# Tuning a minibinder against a Clostridium acidurici serine-protein kinase

The target is a serine-protein kinase from Clostridium acidurici.

Target sequence, possibly one domain of the protein: MVDNIKLIISSEKDKIAGYMSTIRLTTSSIASNIGFDIDEIDDIKVSLGEACTNIIKHGLNEGEGKIEIEYNIYNDKLTIIVKDTGKGFDTSKIKDPNIEELNESGLGIFIIKSLMDEVNILSSDNNGTEIVMTKIKNV

Starting binder sequence: SNSWERDKDMTVILELEKNGKKYTVDVSEIVRELGLDKYGITFEEGVIMIRMLTLKAFFAIPN

This is the structural model for those sequences.
């Protein structure tokens, strides 16, 4: 059975980054309640930070400051979906970091893929971006 | 006090769903009053994760 939680933060674009503490603490509380250990919670928090930073830097339109984090809660895993409503970006540009040049966005996505068990990025023109991350609890 | 002059257009909303029931909790004033709208967290935020009081009640609902 899945519990669902959405955390929705609306503010001015230049202030939205200041709410990363709220996002991380909410996420820690949820992950702890599922029973993730400290190392797993740290992986989730780092990955969420990278995802949110990516969206704040690249996804939000001028004057727009809305970020939505959705938590799908299972007995043995947590799926986190980070959404913006801004412009999308071409996901075919996000490749493994062994491409000759790494940029800041590609490094963040590589970090997420290193820490989370499943990662999917959904983006299209004018439909915004979704970063979907799953952490599976260790036995 | 002058807290009324802060980012009044900021909102922080929790939408919770359990057992087919939906709950919407606006925690904007709590976040604002506790200064959680700033980078840098006081020690109080661990206790004041008031989203956690809401989450604690949510997780306590029987399945």
């Amino acid at each position: 059975m899945v519990d669902n939680i959405k955390l929705i933060i609306s503010s001015e674009k230049d202030k939205i980054a200041g709410y990363m503490s709220t996002i991380r603490l909410t996420t820690s509380s949820i992950a702890s309640n599922i029973g993730f250990d400290i190392d797993e919670i740290d992986d989730i928090k780092v990955s969420l930070g990278e995802a949110c930073t990516n969206i704040i830097k690249h996804g939000l339109n001028e004057g727009e400051g809305k970020i939505e984090i959705e938590y799908n809660i299972y007995n043995d895993k947590l799926t986190i979906i980070v959404k913006d409503t801004g412009k999308g970006f071409d996901t075919s540009k996000i490749k493994d970091p062994n491409i000759e040049e790494l940029n800041e966005s590609g490094l963040g996505i590589f970090i997420i893929k290193s820490l989370m068990d499943e990662v999917n990025i959904l983006s299209s023109d004018n439909n915004g971006t979704e970063i979907v991350m799953t952490k599976i609890k260790n036995v | 006090s002058n807290s009324w002059e802060r980012d009044k257009d900021m909102t922080v909303i929790l939408e919770l769903e359990k057992n087919g029931k939906k709950y919407t909790v606006d925690v904007s004033e709590i976040v604002r009053e506790l200064g959680l709208d700033k980078y840098g967290i006081t020690f109080e935020e661990g206790v004041i994760m008031i989203r956690m009081l809401t989450l604690k009640a949510f997780f306590a609902i029987p399945n």

Every structure and outcome here reflects a computer model's view of the interface, not a laboratory measurement.

## 1. D7Q and E15D

If we introduce D7Q and E15D, should we expect the starting binder to improve?

Result: No, expect a steep decline in binding.

In the starting design, our baseline, binder D7 in the first helix hydrogen-bonds to target S11. Binder E15, in the first strand, pairs its backbone with target K6 and rests against target I8. The mutant has no reliable placement on the target. Aspartate keeps glutamate's charge but is shorter and less suited to strands, which may matter, though either replacement could be responsible.

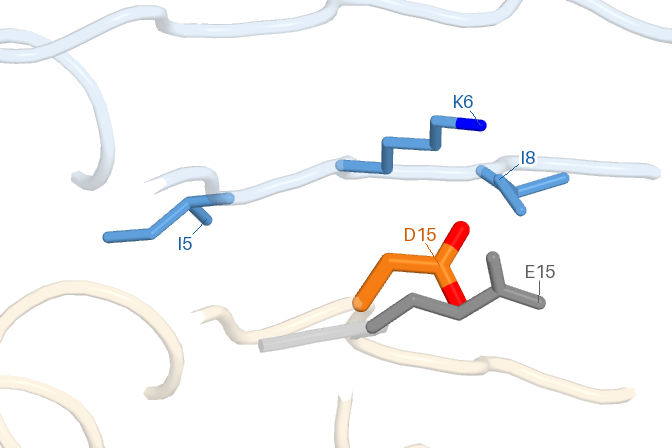
Binder E15D overlaid on the baseline pose, with the old side chain in gray, the new one in orange, and target I5, K6 and I8 in blue. The close-ups each come from a single predicted structure, whose polar contacts are dashed; the description keeps to bonds found in a majority of the models.

## 2. M52V

How would binding shift if the binder took on M52V?

Result: It is predicted to weaken.

Binder M52 sits in the third helix and leans on target S29. With valine there, the model cannot settle on a binding arrangement. Valine branches close to the backbone and may fit this helical position less well than flexible methionine. The baseline keeps M52.

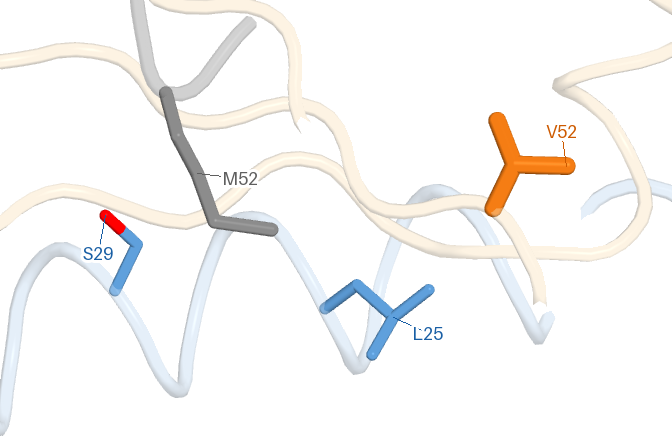
Binder M52V overlaid on the baseline pose, beside target L25 and S29.

## 3. D7Y and Y39F

Which binds more strongly, the baseline or a mutant with D7Y and Y39F?

Result: The baseline, by a wide predicted margin.

Binder D7, the hydrogen-bond partner of target S11, becomes a bulky aromatic. Binder Y39, a loop residue that only grazes target G18, loses its hydroxyl. The mutant's position is too uncertain to read new contacts from. A small polar group may suit position 7, but D7 has not been replaced alone. Neither replacement is kept.

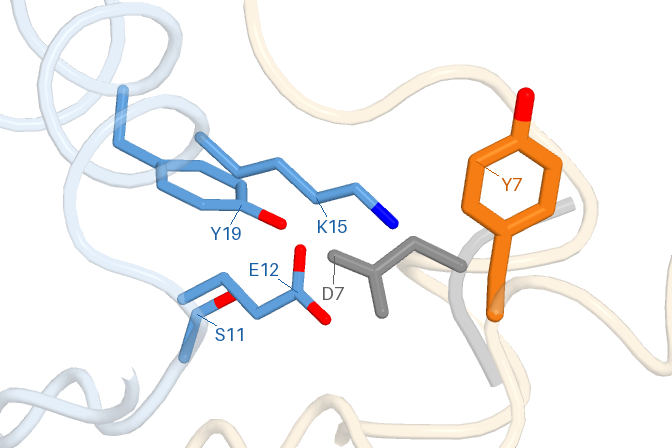
Binder D7Y with target S11, E12, K15 and Y19.

## 4. E15D and M49I

Should we expect E15D with M49I to improve the binder?

Result: No, predicted binding falls sharply.

Binder E15 lies along target K6 and I8, while binder M49, in the third helix, just brushes target L25. No dependable complex emerges for the mutant. Shortening E15 again accompanies a large loss, although a branched isoleucine in the helix could also contribute. The baseline stands.

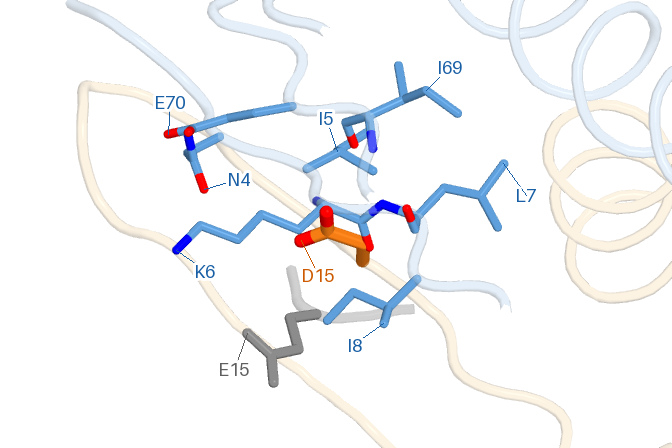
Binder E15D overlaid on the baseline pose, with target N4 through I8, I69 and E70.

## 5. E15D and L55Q

What happens to binding if the binder takes on E15D and L55Q?

Result: It is expected to weaken greatly.

Binder L55, in the third helix, lightly touches target I5, T26, S29 and I30. Glutamine brings a polar amide to this partly hydrophobic patch, and aspartate again shortens the side chain beside target I8. The model finds no convincing fit, so both are dropped. E15D is a recurring suspect, but has always had company.

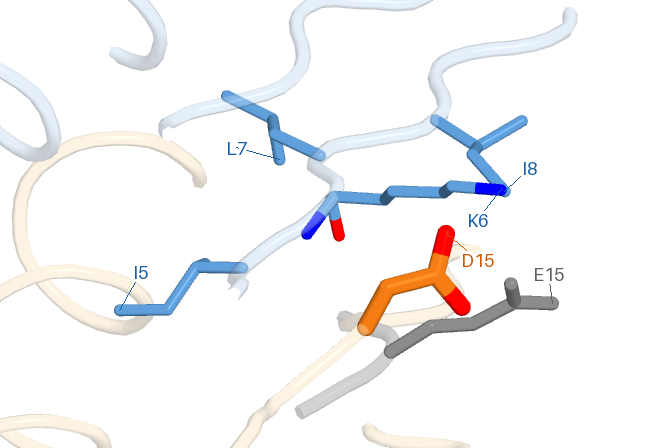
Binder E15D overlaid on the baseline pose, with target I5, K6, L7 and I8.

## 6. F58A

Set F58A against the baseline: which holds the target more tightly?

Result: The baseline is predicted to bind more strongly.

Binder F58, in the third helix, lays its ring against target D3 and I5. Alanine leaves only a methyl group, and the mutant's placement becomes uncertain. The ring probably provides useful nonpolar cover for this end of the target strand, and it stays.

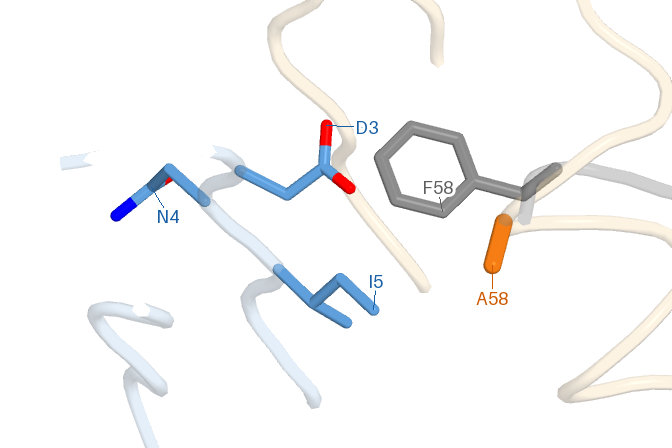
Binder F58A with target D3, N4 and I5.

## 7. T11L and K38T

If we introduce T11L and K38T, should the binder improve?

Result: No, expect binding to decline.

Binder T11, in the first strand, makes a backbone hydrogen bond with target S10. Binder K38, in a loop, skims target G18 and S21. The mutant cannot be placed with confidence, and the old contacts do not explain why, since leucine can make the same backbone bond. The baseline is unchanged.

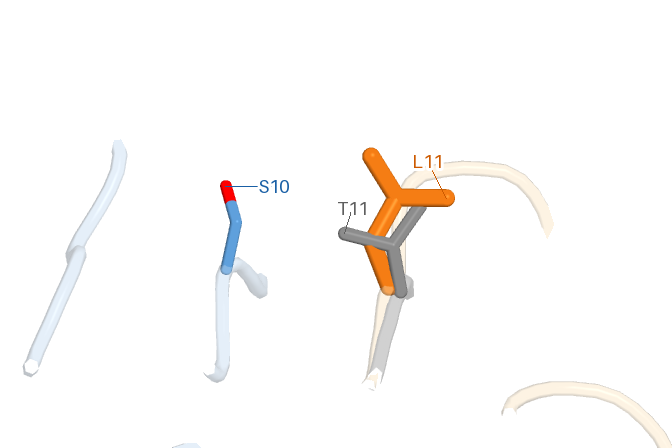
Binder T11L beside target S10.

## 8. V12M and T54V

How would binding respond to V12M and T54V?

Result: It is predicted to strengthen greatly.

Binder V12, in the first strand, touches target I9. Methionine keeps that contact and also reaches target L7 and T22, spanning the target's strand and helix. Binder position 54, in the third helix, has no consistent target contact as either threonine or valine.

The binder also shifts on the target. Its D7, F43 and E44 now press against target Y19, while its D37 leaves that ring and its F59 leaves target I73. Methionine's longer hydrophobic reach is a plausible cause of the gain, though T54V could help from within the binder. Both replacements enter the baseline.

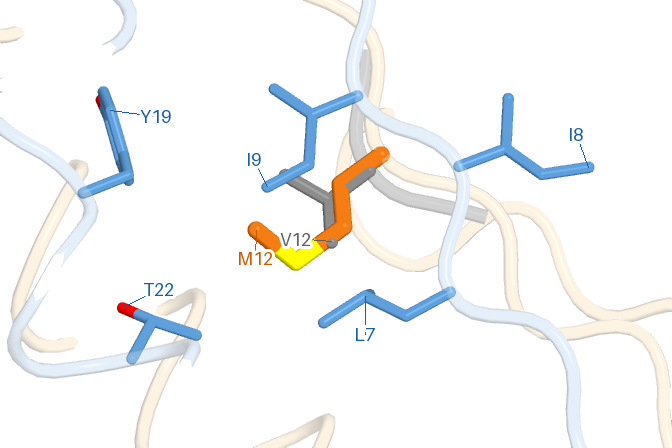
Binder V12M with target L7, I8, I9, Y19 and T22.

## 9. L16F and K18E

Which binds more strongly, the mutant with L16F and K18E or the new baseline?

Result: The baseline is predicted to be far stronger.

In the first strand, binder L16 sits against target I5, and binder K18 forms a salt bridge with target D3. The mutant yields no trustworthy arrangement. Glutamate would put a negative charge beside that aspartate, so repulsion is a reasonable guess, although the larger phenylalanine may add strain. Neither is carried forward.

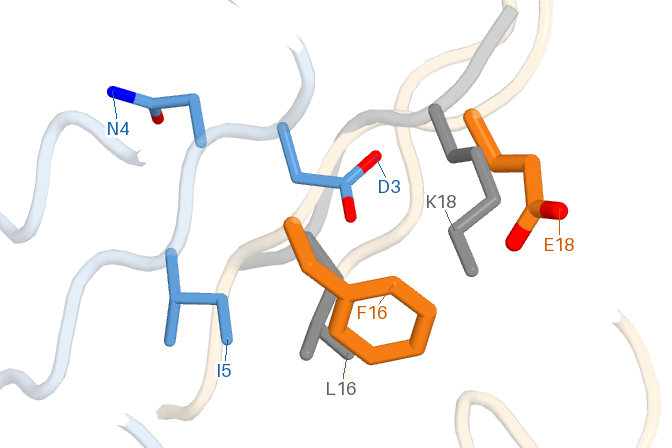
Binder L16F and K18E overlaid on the baseline pose, with target D3, N4 and I5.

## 10. T11Y and K18R

Should we expect an improvement from T11Y and K18R?

Result: No, expect no meaningful change.

Binder Y11 keeps the backbone hydrogen bond to target S10 and adds some packing there. Binder R18 preserves both the packing and the salt bridge with target D3, suggesting that either positive side chain can serve. With no predicted gain, the baseline stays.

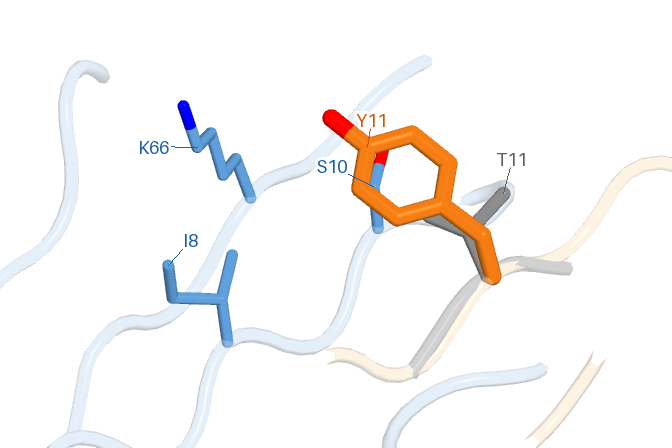
Binder T11Y with target I8, S10 and K66.

## 11. I13T and L14R

How would binding shift with I13T and L14R?

Result: It is predicted to become much weaker.

Midway along the first strand, binder I13 pairs its backbone with target I8, and binder L14 nestles against target L7. The model loses any clear placement for the mutant. Burying a charged arginine against leucine is probably costly, and threonine also makes the strand less hydrophobic. Their effects cannot be separated, and both are discarded.

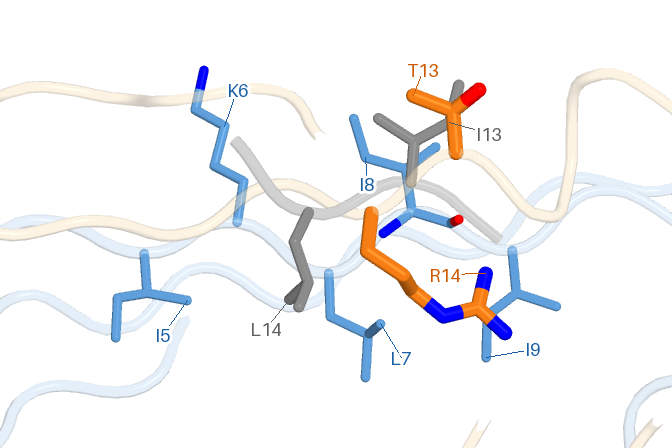
Binder I13T and L14R overlaid on the baseline pose, with target I5 through I9.

## 12. R51I

Compare R51I with the baseline: which binds more strongly?

Result: The mutant appears stronger in the prediction.

Binder R51, in the third helix, lies against target L25 and T26 and hydrogen-bonds to the latter. Isoleucine retains only the packing with target T26. Elsewhere, binder M10 gains contact with target I9 and K15, and binder M12 trades target T22 for Y19.

A compact nonpolar side chain may suit this site because it avoids the cost of partly burying a charge, even at the price of a hydrogen bond. R51I joins the baseline.

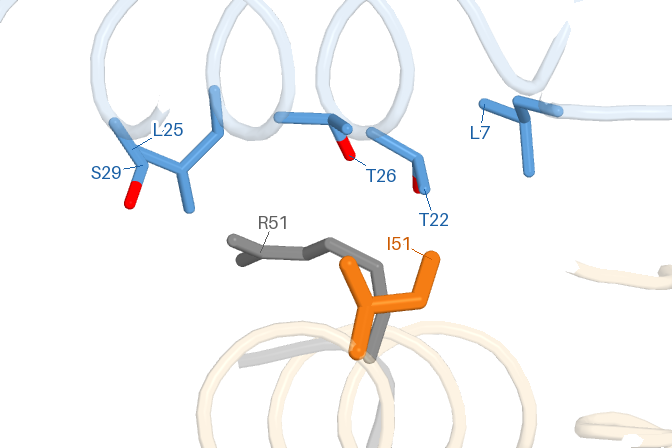
Binder R51I with target L7, T22, L25, T26 and S29.

## 13. T11S and M52L

If we introduce T11S and M52L, should we expect a better binder?

Result: No, predicted binding is about the same.

Binder S11 maintains the backbone bond to target S10. Binder M52 meets target L25 and S29 in this baseline, whereas leucine only grazes S29. Binder E44 also loses its packing against target T22. Close contact at position 52 therefore seems dispensable here, and the earlier decline with valine may owe more to shape or to the different baseline. Neither replacement is kept.

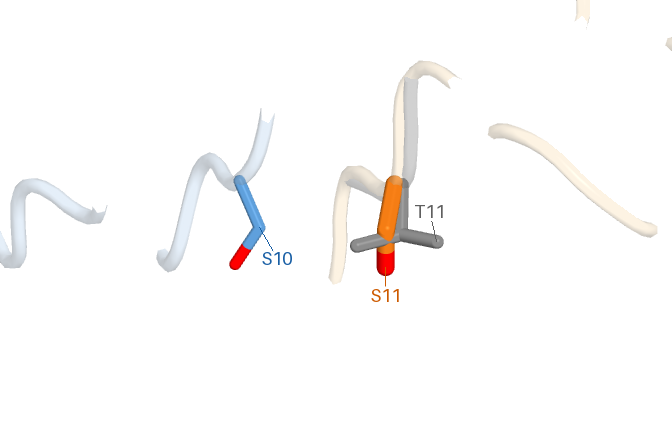
Binder T11S beside target S10.

## 14. L16W and E17G

What would L16W and E17G do to binding?

Result: It is expected to weaken.

Binder W16 still touches target I5, and binder G17 still pairs its backbone with target N4. Binder I13 gains packing against target I8, but binder F58 loses target D3, and binder E44 loses its packing against target T22 and its hydrogen bond to that residue's backbone. Glycine may loosen the strand, or tryptophan may crowd its neighbours. The baseline holds.

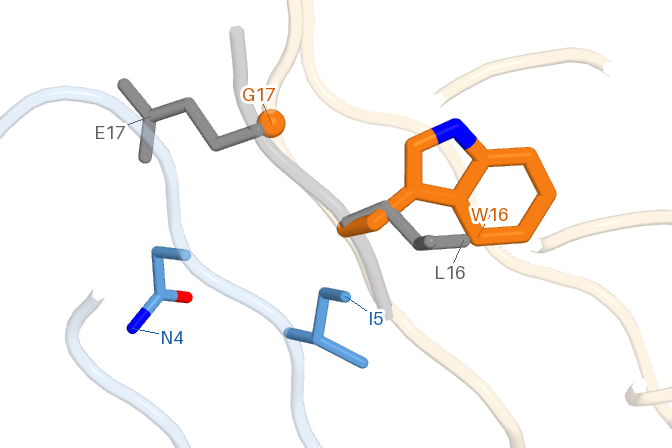
Binder L16W and E17G with target N4 and I5.

## 15. L55F

Which binds more strongly, the L55F mutant or the baseline?

Result: Neither, as they look equivalent in the model.

Binder L55 contacts target I30. Phenylalanine spreads across target I5, T26, S29 and I30, while binder I51 loses its contact with target T26. The ring may partly take over space its helical neighbour already covers, which could explain the lack of gain. The baseline keeps leucine.

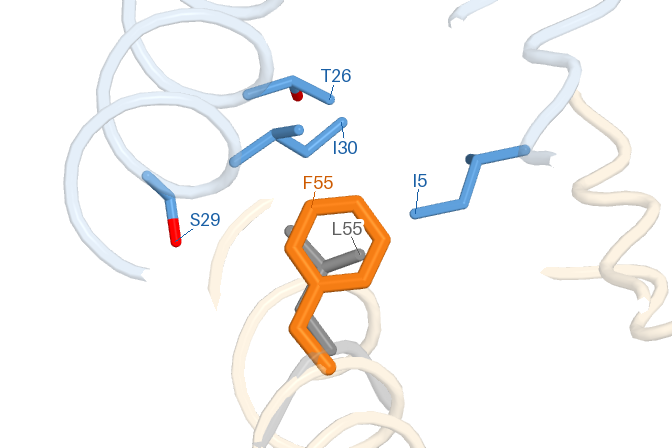
Binder L55F with target I5, T26, S29 and I30.

## 16. E44K

How would binding shift if the binder took on E44K?

Result: It is predicted to stay about the same.

Binder E44, in the third helix, rests against target Y19 and T22 and hydrogen-bonds to the threonine's side chain and backbone. Lysine stays against target Y19 and bonds to the backbone of target G18 instead. These partners are uncharged, which may be why either charge is tolerated. E44 remains.

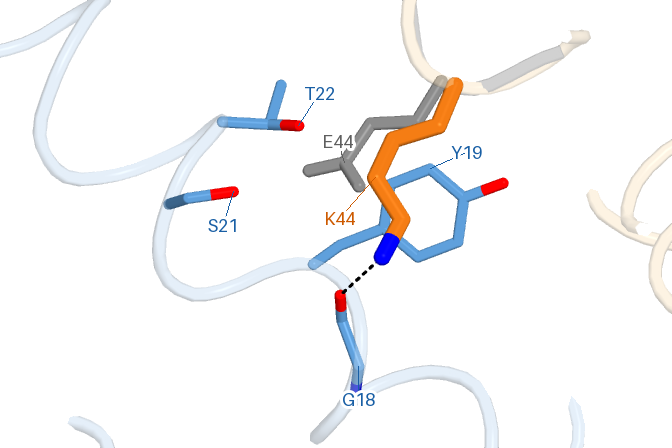
Binder E44K with target G18, Y19, S21 and T22.

## The final design

The best design carries V12M, R51I and T54V. Its interface is modelled with confidence, and its predicted binding is far better than that of the starting binder.

Final sequence: SNSWERDKDMTMILELEKNGKKYTVDVSEIVRELGLDKYGITFEEGVIMIIMLVLKAFFAIPN

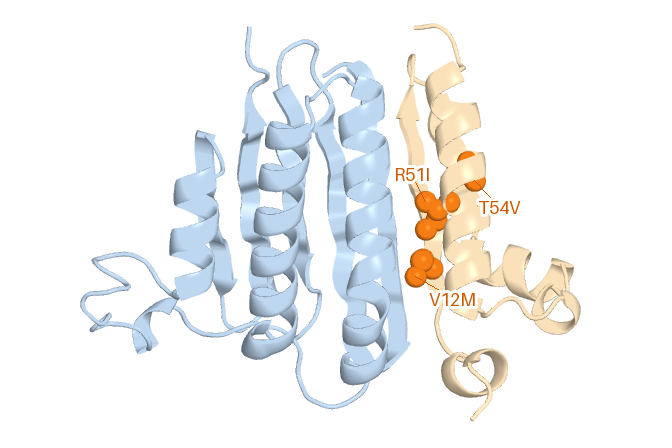
The final complex, with the target in pale blue, the binder in pale orange, and the side chains that differ from the start as orange spheres.

## What this target wants from a binder

The predictions favor a binder strand paired with the target's own, with backbone hydrogen bonds from binder positions 11, 13, 15 and 17 to target S10, I8, K6 and N4. Between them, hydrophobic binder residues M12, L14 and L16 cover target I9, L7 and I5, with the methionine also reaching target Y19. A lysine or arginine at binder position 18 meets target D3.

They also favor a largely nonpolar face on the binder's third helix. Its I48, I51, M52 and L55 follow target T22, L25, T26, S29 and I30, and its aromatic F58 and F59 cover target I5 and its surroundings. Binder D7, M10, F43 and E44 gather around target Y19. The binder appears to tolerate tyrosine or serine at 11, lysine at 44, leucine at 52 and phenylalanine at 55.

The clearest things to avoid in the binder are alanine at 58, valine at 52 and arginine in place of isoleucine at 51. Paired replacements argue, less directly, against changing D7, shortening E15, putting arginine at 14 or a negative charge at 18, and combining tryptophan at 16 with glycine at 17.